The starting design was a 66-residue minibinder of three helices, modelled against a bacterial CENP-V/GFA domain-containing protein. Its second helix lay along the target and supplied most of the interface, with support from the other two.

Target sequence: MSKQMKLTGRCLCGAVKFVGTANEPKVAACHCDMCRRWSSGPYFEVSCEDVVFDGEDSIAKFRSSDWAERGFCKKCGSNLFYHLFESSELQMAAGLLDDQSELHLSLQVFVDRKPPFYTLANATKTMTAAEVYAAYAQPPE

Starting binder sequence: GEPLTPEERAEVRRVFERFVENLKKAKGEDDPQEAGRFWLLLLRKHRKLFRRPAAREFLRELAAAQ

Predicted starting complex, target first:
């Protein structure tokens, strides 16, 4: 059964704080080239809805594609979120969360883009780039 | 499962068409991996629909017709 949870978090310097709701306590890791350049490692994300920020004036945004932007704190540089413009959800950086104890890593995507110097020990579902592109033929449940 | 209504079929088709459009854009741009992220998050946005087997089957039919 899925369990909805309230989440709180902040950037490194505290200028940006947030509250939000995750419908499941799941973390996904994206190993794609852009995420690794952005985060110096995979981008660990939690899908959150109803996100409310305190310190919005300290949020800078970078439009990383025609369909999405990445938010970060302009004071300390902390990555905050990935936002698909069509979605009401934000993919919040998992490291911002005040309490991470209930979260579990459930999915890794673009694992064929992951460099060889690291491997995550968790047993998870994985998807290569080809499997991600083929998801239109077999959409995830 | 239950068959899709005409409105549901149209919704599946619209979601598929948005994805195909973005694949064409990605072929003309430097980062096709972002198109993959777009697709996964688009399916997540419409997850109420795509948890239904009939919607997934229709999506597969549309993809096969390409």
């Amino acid at each position: 059964m899925s369990k909805q949870m309230k989440l709180t978090g902040r950037c490194l310097c505290g200028a940006v704080k947030f509250v939000g709701t995750a419908n499941e306590p799941k973390v996904a890791a994206c190993h794609c080239d852009m995420c690794r350049r952005w985060s110096s490692g995979p981008y660990f994300e939690v899908s959150c809805e109803d996100v409310v920020f305190d310190g919005e004036d300290s949020i800078a945004k970078f439009r990383s594609s025609d369909w999405a932007e990445r938010g970060f704190c302009k004071k300390c540089g902390s990555n905050l979120f990935y936002h698909l413009f069509e979605s009401s959800e934000l993919q919040m950086a998992a490291g911002l969360l005040d309490d991470q104890s209930e979260l579990h890593l459930s999915l890794q995507v673009f694992v064929d883009r992951k460099p060889p110097f690291y491997t995550l020990a968790n047993a998870t579902k994985t998807m290569t780039a080809a499997e991600v592109y083929a998801a239109y033929a077999q959409p995830p449940e | 499962g239950e068959p899709l209504t005409p409105e549901e079929r149209a919704e599946v088709r619209r979601v598929f068409e948005r994805f195909v459009e973005n694949l064409k854009k990605a072929k003309g741009e430097d980062d096709p991996q972002e198109a993959g992220r777009f697709w996964l998050l688009l399916l997540r946005k419409h997850r109420k629909l795509f948890r239904r087997p009939a919607a997934r089957e229709f999506l597969r039919e549309l993809a096969a017709a390409q």

On that central helix, binder Gln33, Glu34 and Arg37 made polar contacts, while Phe38, Trp39, Leu40 and Leu41 met largely hydrophobic surface. The first helix reached target Trp67 and Glu86, and the third rested against target Tyr136. All structures and binding effects described here, however plausible, were computed rather than measured. Each variant was made from the best design so far, termed the template.

The replacement R37Y altered a central-helix arginine that lay against target Cys30 and Tyr82 and formed a salt bridge with Glu45. Applied to the starting design, it was predicted to be detrimental to binding. The tyrosine could not be placed reliably, although losing the positive charge beside target Glu45 was a plausible cost.

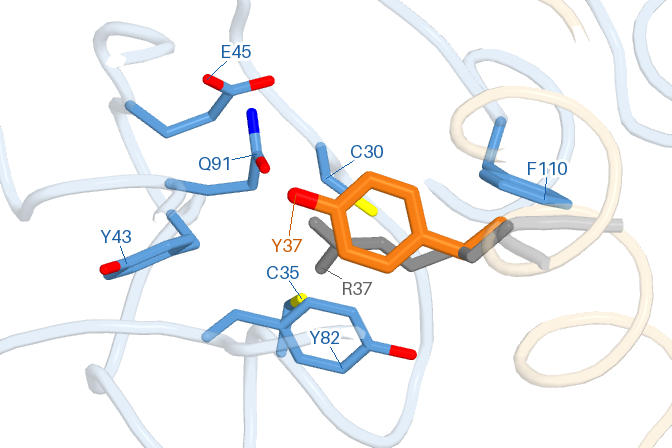
R37Y near target Cys30, Glu45 and Tyr82, with the old side chain in gray, the new one in orange and target residues in blue. Each close-up shows one of several predicted models, with close polar atoms joined by dashes; the discussion ignores those that don't recur across predictions.

E34D and F38Y were made together on the central helix. Binder Glu34 had touched target Met34, Ser65 and Trp67, paired with Arg70 and hydrogen-bonded to Tyr82, while Phe38 had rested on target Trp67 and Leu84. The variant was predicted to be better able to bind, and it became the template. Asp34 kept the bonds to target Arg70 and Tyr82 and added hydrogen bonds to Ser65 and Trp67; Tyr38 kept its packing and hydrogen-bonded to target Glu86. Either the shorter acid or the added hydroxyl could have improved the polar fit.

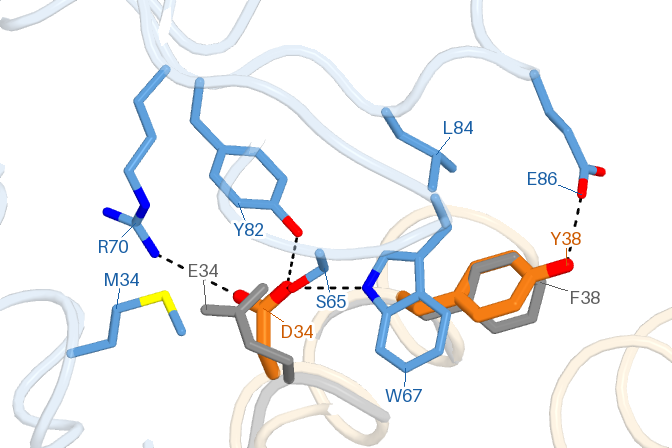
E34D and F38Y with target Ser65, Trp67, Arg70, Tyr82 and Glu86.

The next variant combined Q33Y with Y38V. Binder Gln33 had nestled among target Cys32, Phe110 and Arg113 and hydrogen-bonded to the side chain and backbone of Asp33; Tyr38 had spanned target Trp67, Leu84 and Glu86. Grafting the pair onto the template loosened its modelled grip. Tyr33 bonded to target Arg113 but abandoned Asp33, and the small Val38 no longer reached target Glu86. Either loss may have contributed.

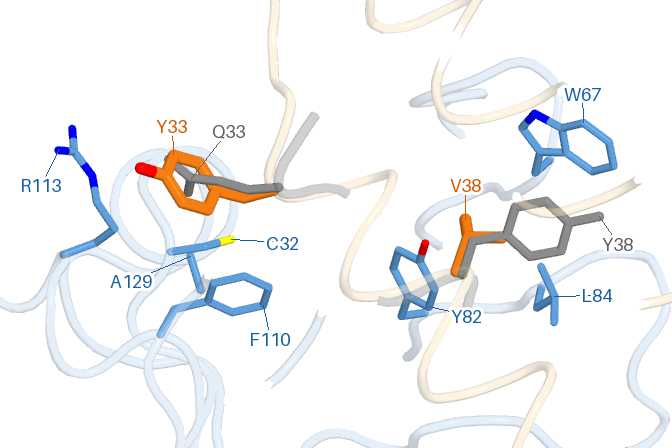
Q33Y and Y38V with target Cys32, Trp67, Leu84, Phe110 and Arg113.

D34R reversed the charge of the binder aspartate held by target Ser65, Trp67, Arg70 and Tyr82. It was predicted to be severely detrimental to binding. The arginine's position remained uncertain, but a long cation would probably crowd this site and repel target Arg70.

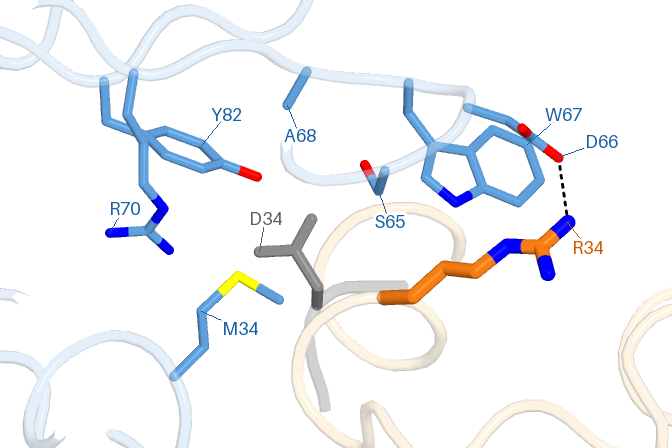
D34R with target Ser65, Trp67, Arg70 and Tyr82.

Further along the central helix, L40F was paired with K45R. Binder Leu40 had contacted target Met127, Val132 and Pro140, and Lys45 had hydrogen-bonded to the backbone of target Glu86. The variant was expected to leave the binder far less able to bind. Phe40 exchanged target Pro140 for Leu107, while Arg45 only grazed target Glu86 and Ser87. The lost backbone bond or the added bulk might have been responsible.

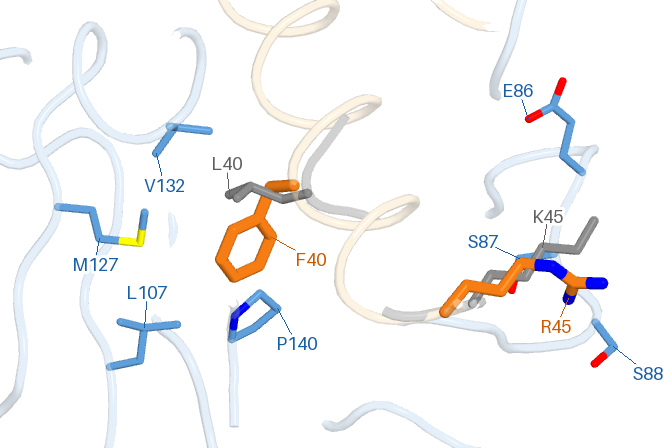
L40F and K45R with target Glu86, Ser87, Leu107, Met127 and Val132.

L42M replaced a central-helix leucine that scarcely reached target Leu84 and Glu86. Introducing it improved the template's predicted grip, and it was carried forward. Met42 settled against both residues, presumably because its longer, flexible chain could close the gap. On the first helix, binder Arg14 also gained a salt bridge to target Glu86, while binder Asn22 lost its hydrogen bond there.

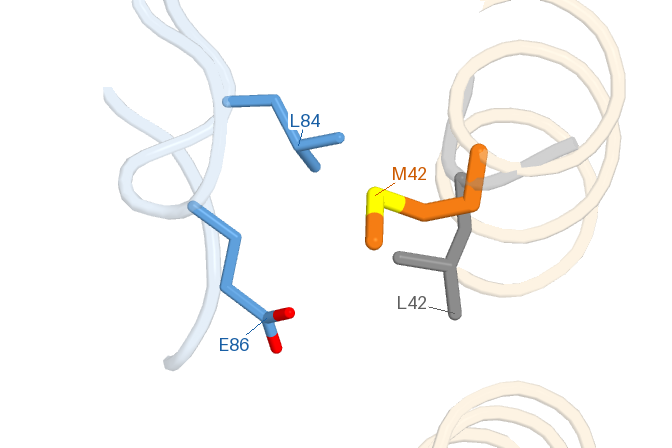
L42M with target Leu84 and Glu86.

P32R changed a proline near the beginning of the central helix that, in this template, only brushed target Tyr133. It was predicted to benefit binding and was retained. Arg32 hydrogen-bonded to Tyr133 through its backbone, suggesting a local adjustment of the main chain. The contacts explained the gain poorly, however, since binder Tyr38, Arg44 and Lys45 all lost interactions.

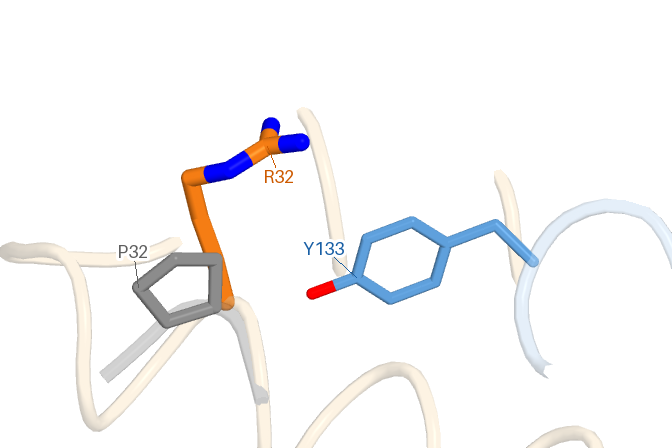
P32R with target Tyr133.

L40F was then made alone, where binder Leu40 now lay among target Val109, Met127, Val132 and Pro140. The variant was expected to be about as able to bind as the template, which was kept. Phe40 met target Leu107, Val109 and Pro140, apparently trading one set of hydrophobic contacts for another. This cast suspicion on K45R in the earlier pair, although the template had since changed.

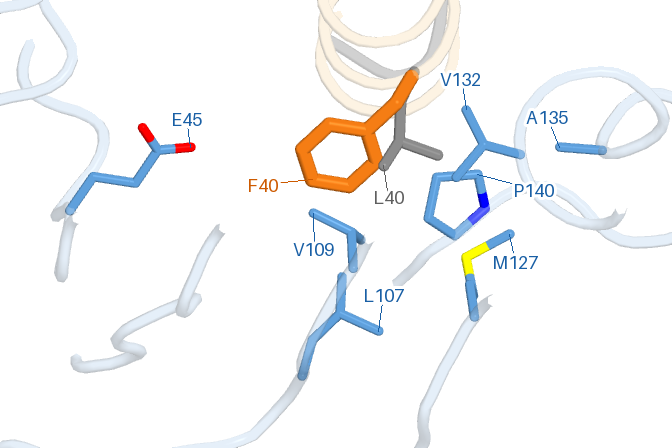
L40F with target Leu107, Val109, Met127, Val132 and Pro140.

R37K exchanged the binder arginine that contacted target Cys30, Tyr82 and Glu45 for another basic residue. It left the modelled grip essentially unchanged and was not adopted. Lys37 reproduced the packing, the salt bridge and the proximity to the like-charged target Arg70, suggesting that either long cation could serve.

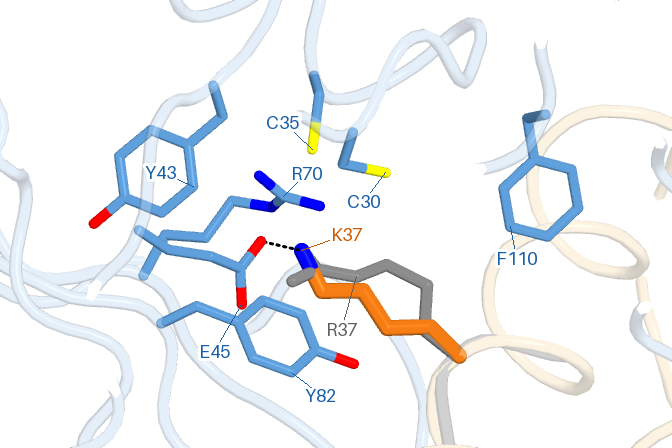
R37K with target Cys30, Glu45, Arg70 and Tyr82.

R37T altered the same arginine, alongside L43H at a central-helix leucine that touched target Ala135 and Pro140. Together they were predicted to be detrimental to binding. Thr37 retained only target Tyr82, and His43 made no lasting contact. The missing salt bridge to target Glu45 and the lost hydrophobic packing were both plausible causes.

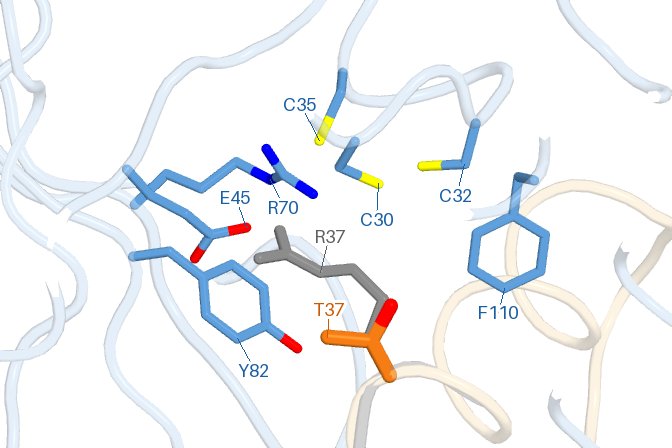
R37T with target Cys30, Glu45 and Tyr82.

K27Q removed the charge from a binder loop lysine that paired with target Asp66. The variant was computed to bind about as well as the template and was set aside. Gln27 had no stable partner, but binder Lys25 took over the salt bridge, which may have compensated.

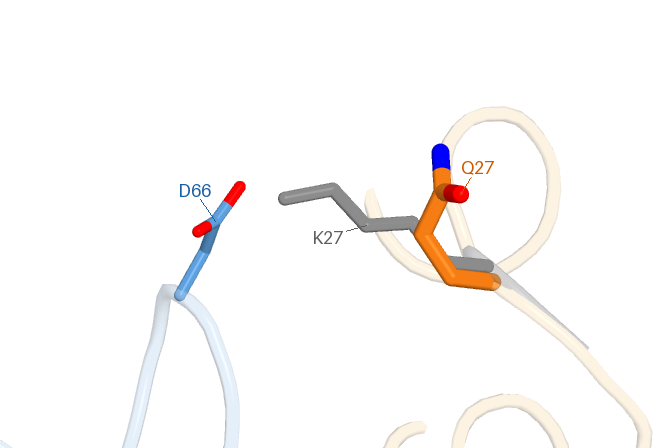
K27Q with target Asp66.

On the third helix, L59M replaced a leucine resting on target Tyr136. Grafting it onto the template made little difference to the predicted grip, so leucine stayed. Met59 leaned on the same ring, which seemed to accept either hydrophobic chain.

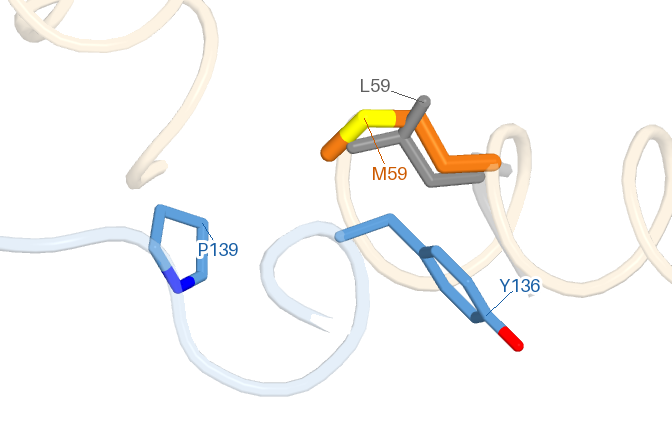
L59M with target Tyr136 and Pro139.

On the first helix, R18Q replaced an arginine that formed a salt bridge with target Glu86. It was predicted to be neutral for binding and was not retained. Gln18 made only glancing contact, but binder Arg14 still paired with Glu86, perhaps making Arg18 dispensable.

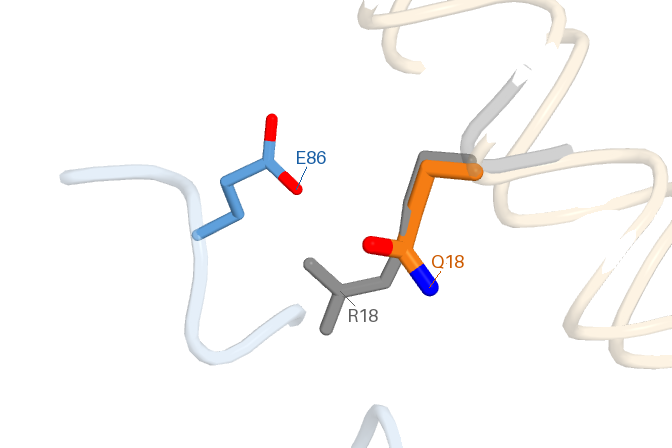
R18Q with target Glu86.

D34N converted the binder aspartate bonded to target Ser65, Trp67, Arg70 and Tyr82 into its amide. The binder was expected to remain about as able to bind, and the template stood. Asn34 lost the salt bridge but kept hydrogen bonds to target Ser65 and Tyr82, as well as its backbone bond to Trp67. Compact shape and hydrogen bonding thus appeared to matter more than negative charge.

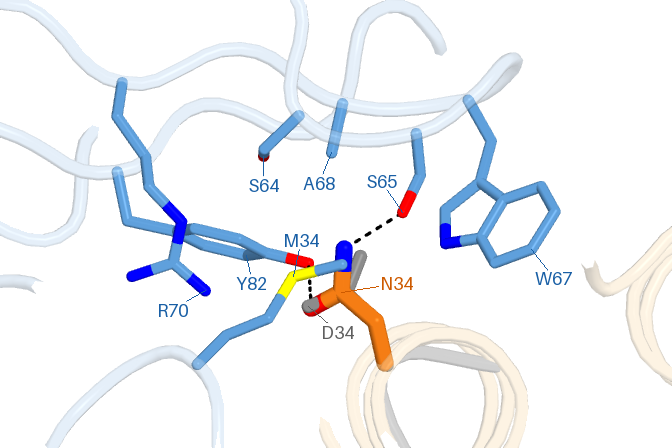
D34N with target Ser65, Trp67, Arg70 and Tyr82.

R18P and Q33L changed the binder arginine paired with target Glu86 and the glutamine bonded to target Asp33. The combination greatly loosened the modelled grip. Pro18 made no persistent contact, and binder Arg14 also lost its salt bridge; Leu33 stayed among target Cys32, Phe110 and Arg113 but lost Asp33. Proline may have distorted the first helix, though its effect could not be separated from that of the lost hydrogen bonds.

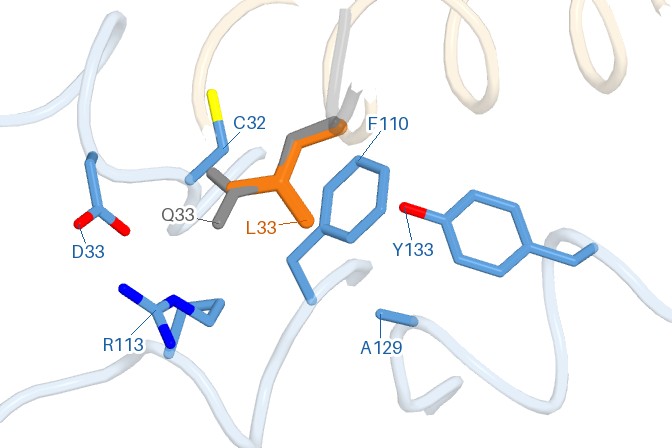
Q33L with target Cys32, Asp33, Phe110 and Arg113.

M42Y put an aromatic ring in place of the binder methionine lying against target Leu84. It was predicted to be detrimental to binding. Tyr42 found no consistent contact, probably because the rigid ring could not fit where methionine had.

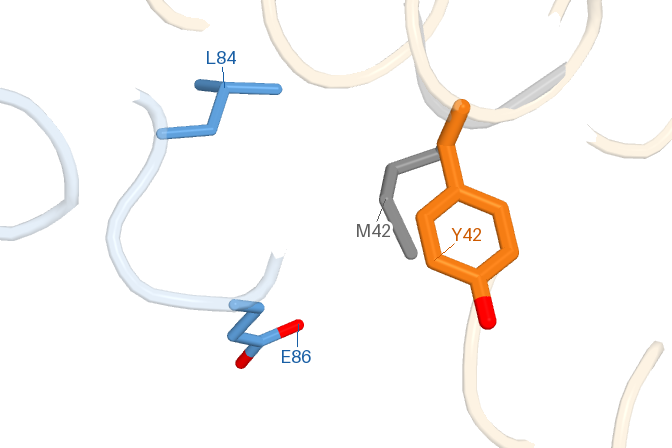
M42Y with target Leu84 and Glu86.

N22L was combined with Y38W. Binder Asn22, on the first helix, had touched target Trp67, while Tyr38 had contacted target Leu84 and hydrogen-bonded to Glu86. The variant was predicted to bind about as well as the template and was not adopted. Leu22 remained on target Trp67, and Trp38 covered target Trp67, Leu84 and Glu86 without the hydrogen bond. Broader packing may have offset the polar loss.

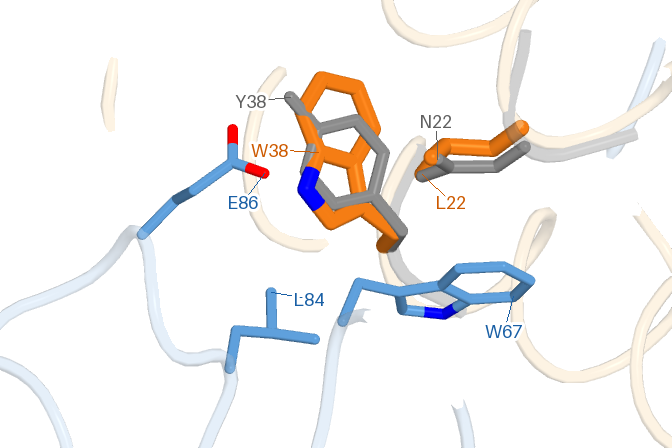
N22L and Y38W with target Trp67, Leu84 and Glu86.

The best design overall carried E34D, F38Y, L42M and P32R. It was predicted to bind far better than the starting design, and its interface was modelled with confidence.

Final binder sequence: GEPLTPEERAEVRRVFERFVENLKKAKGEDDRQDAGRYWLLMLRKHRKLFRRPAAREFLRELAAAQ

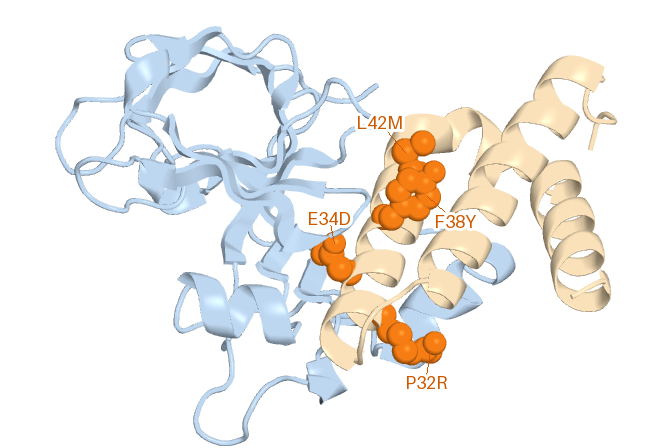
The final complex, with the target in pale blue, the binder in pale orange and the side chains changed by P32R, E34D, F38Y and L42M as orange spheres.

Taken together, the predictions favored a central helix with closely fitted polar residues followed by a hydrophobic face. Binder position 34 suited a short hydrogen-bonding residue, aspartate or asparagine, beside target Ser65, Trp67 and Tyr82, and position 37 suited arginine or lysine reaching target Glu45. Flexible methionine was preferred at 42, against target Leu84, and arginine over proline at 32, while 40 accepted leucine or phenylalanine. Paired replacements gave less certain support to glutamine at 33, bonded to target Asp33, and to an aromatic residue at 38. Individual peripheral salt bridges from positions 18 and 27 appeared dispensable. The predictions disfavored arginine at 34 and tyrosine at 37 or 42, and, more tentatively, proline within the first helix, threonine at 37, histidine at 43 and arginine at 45.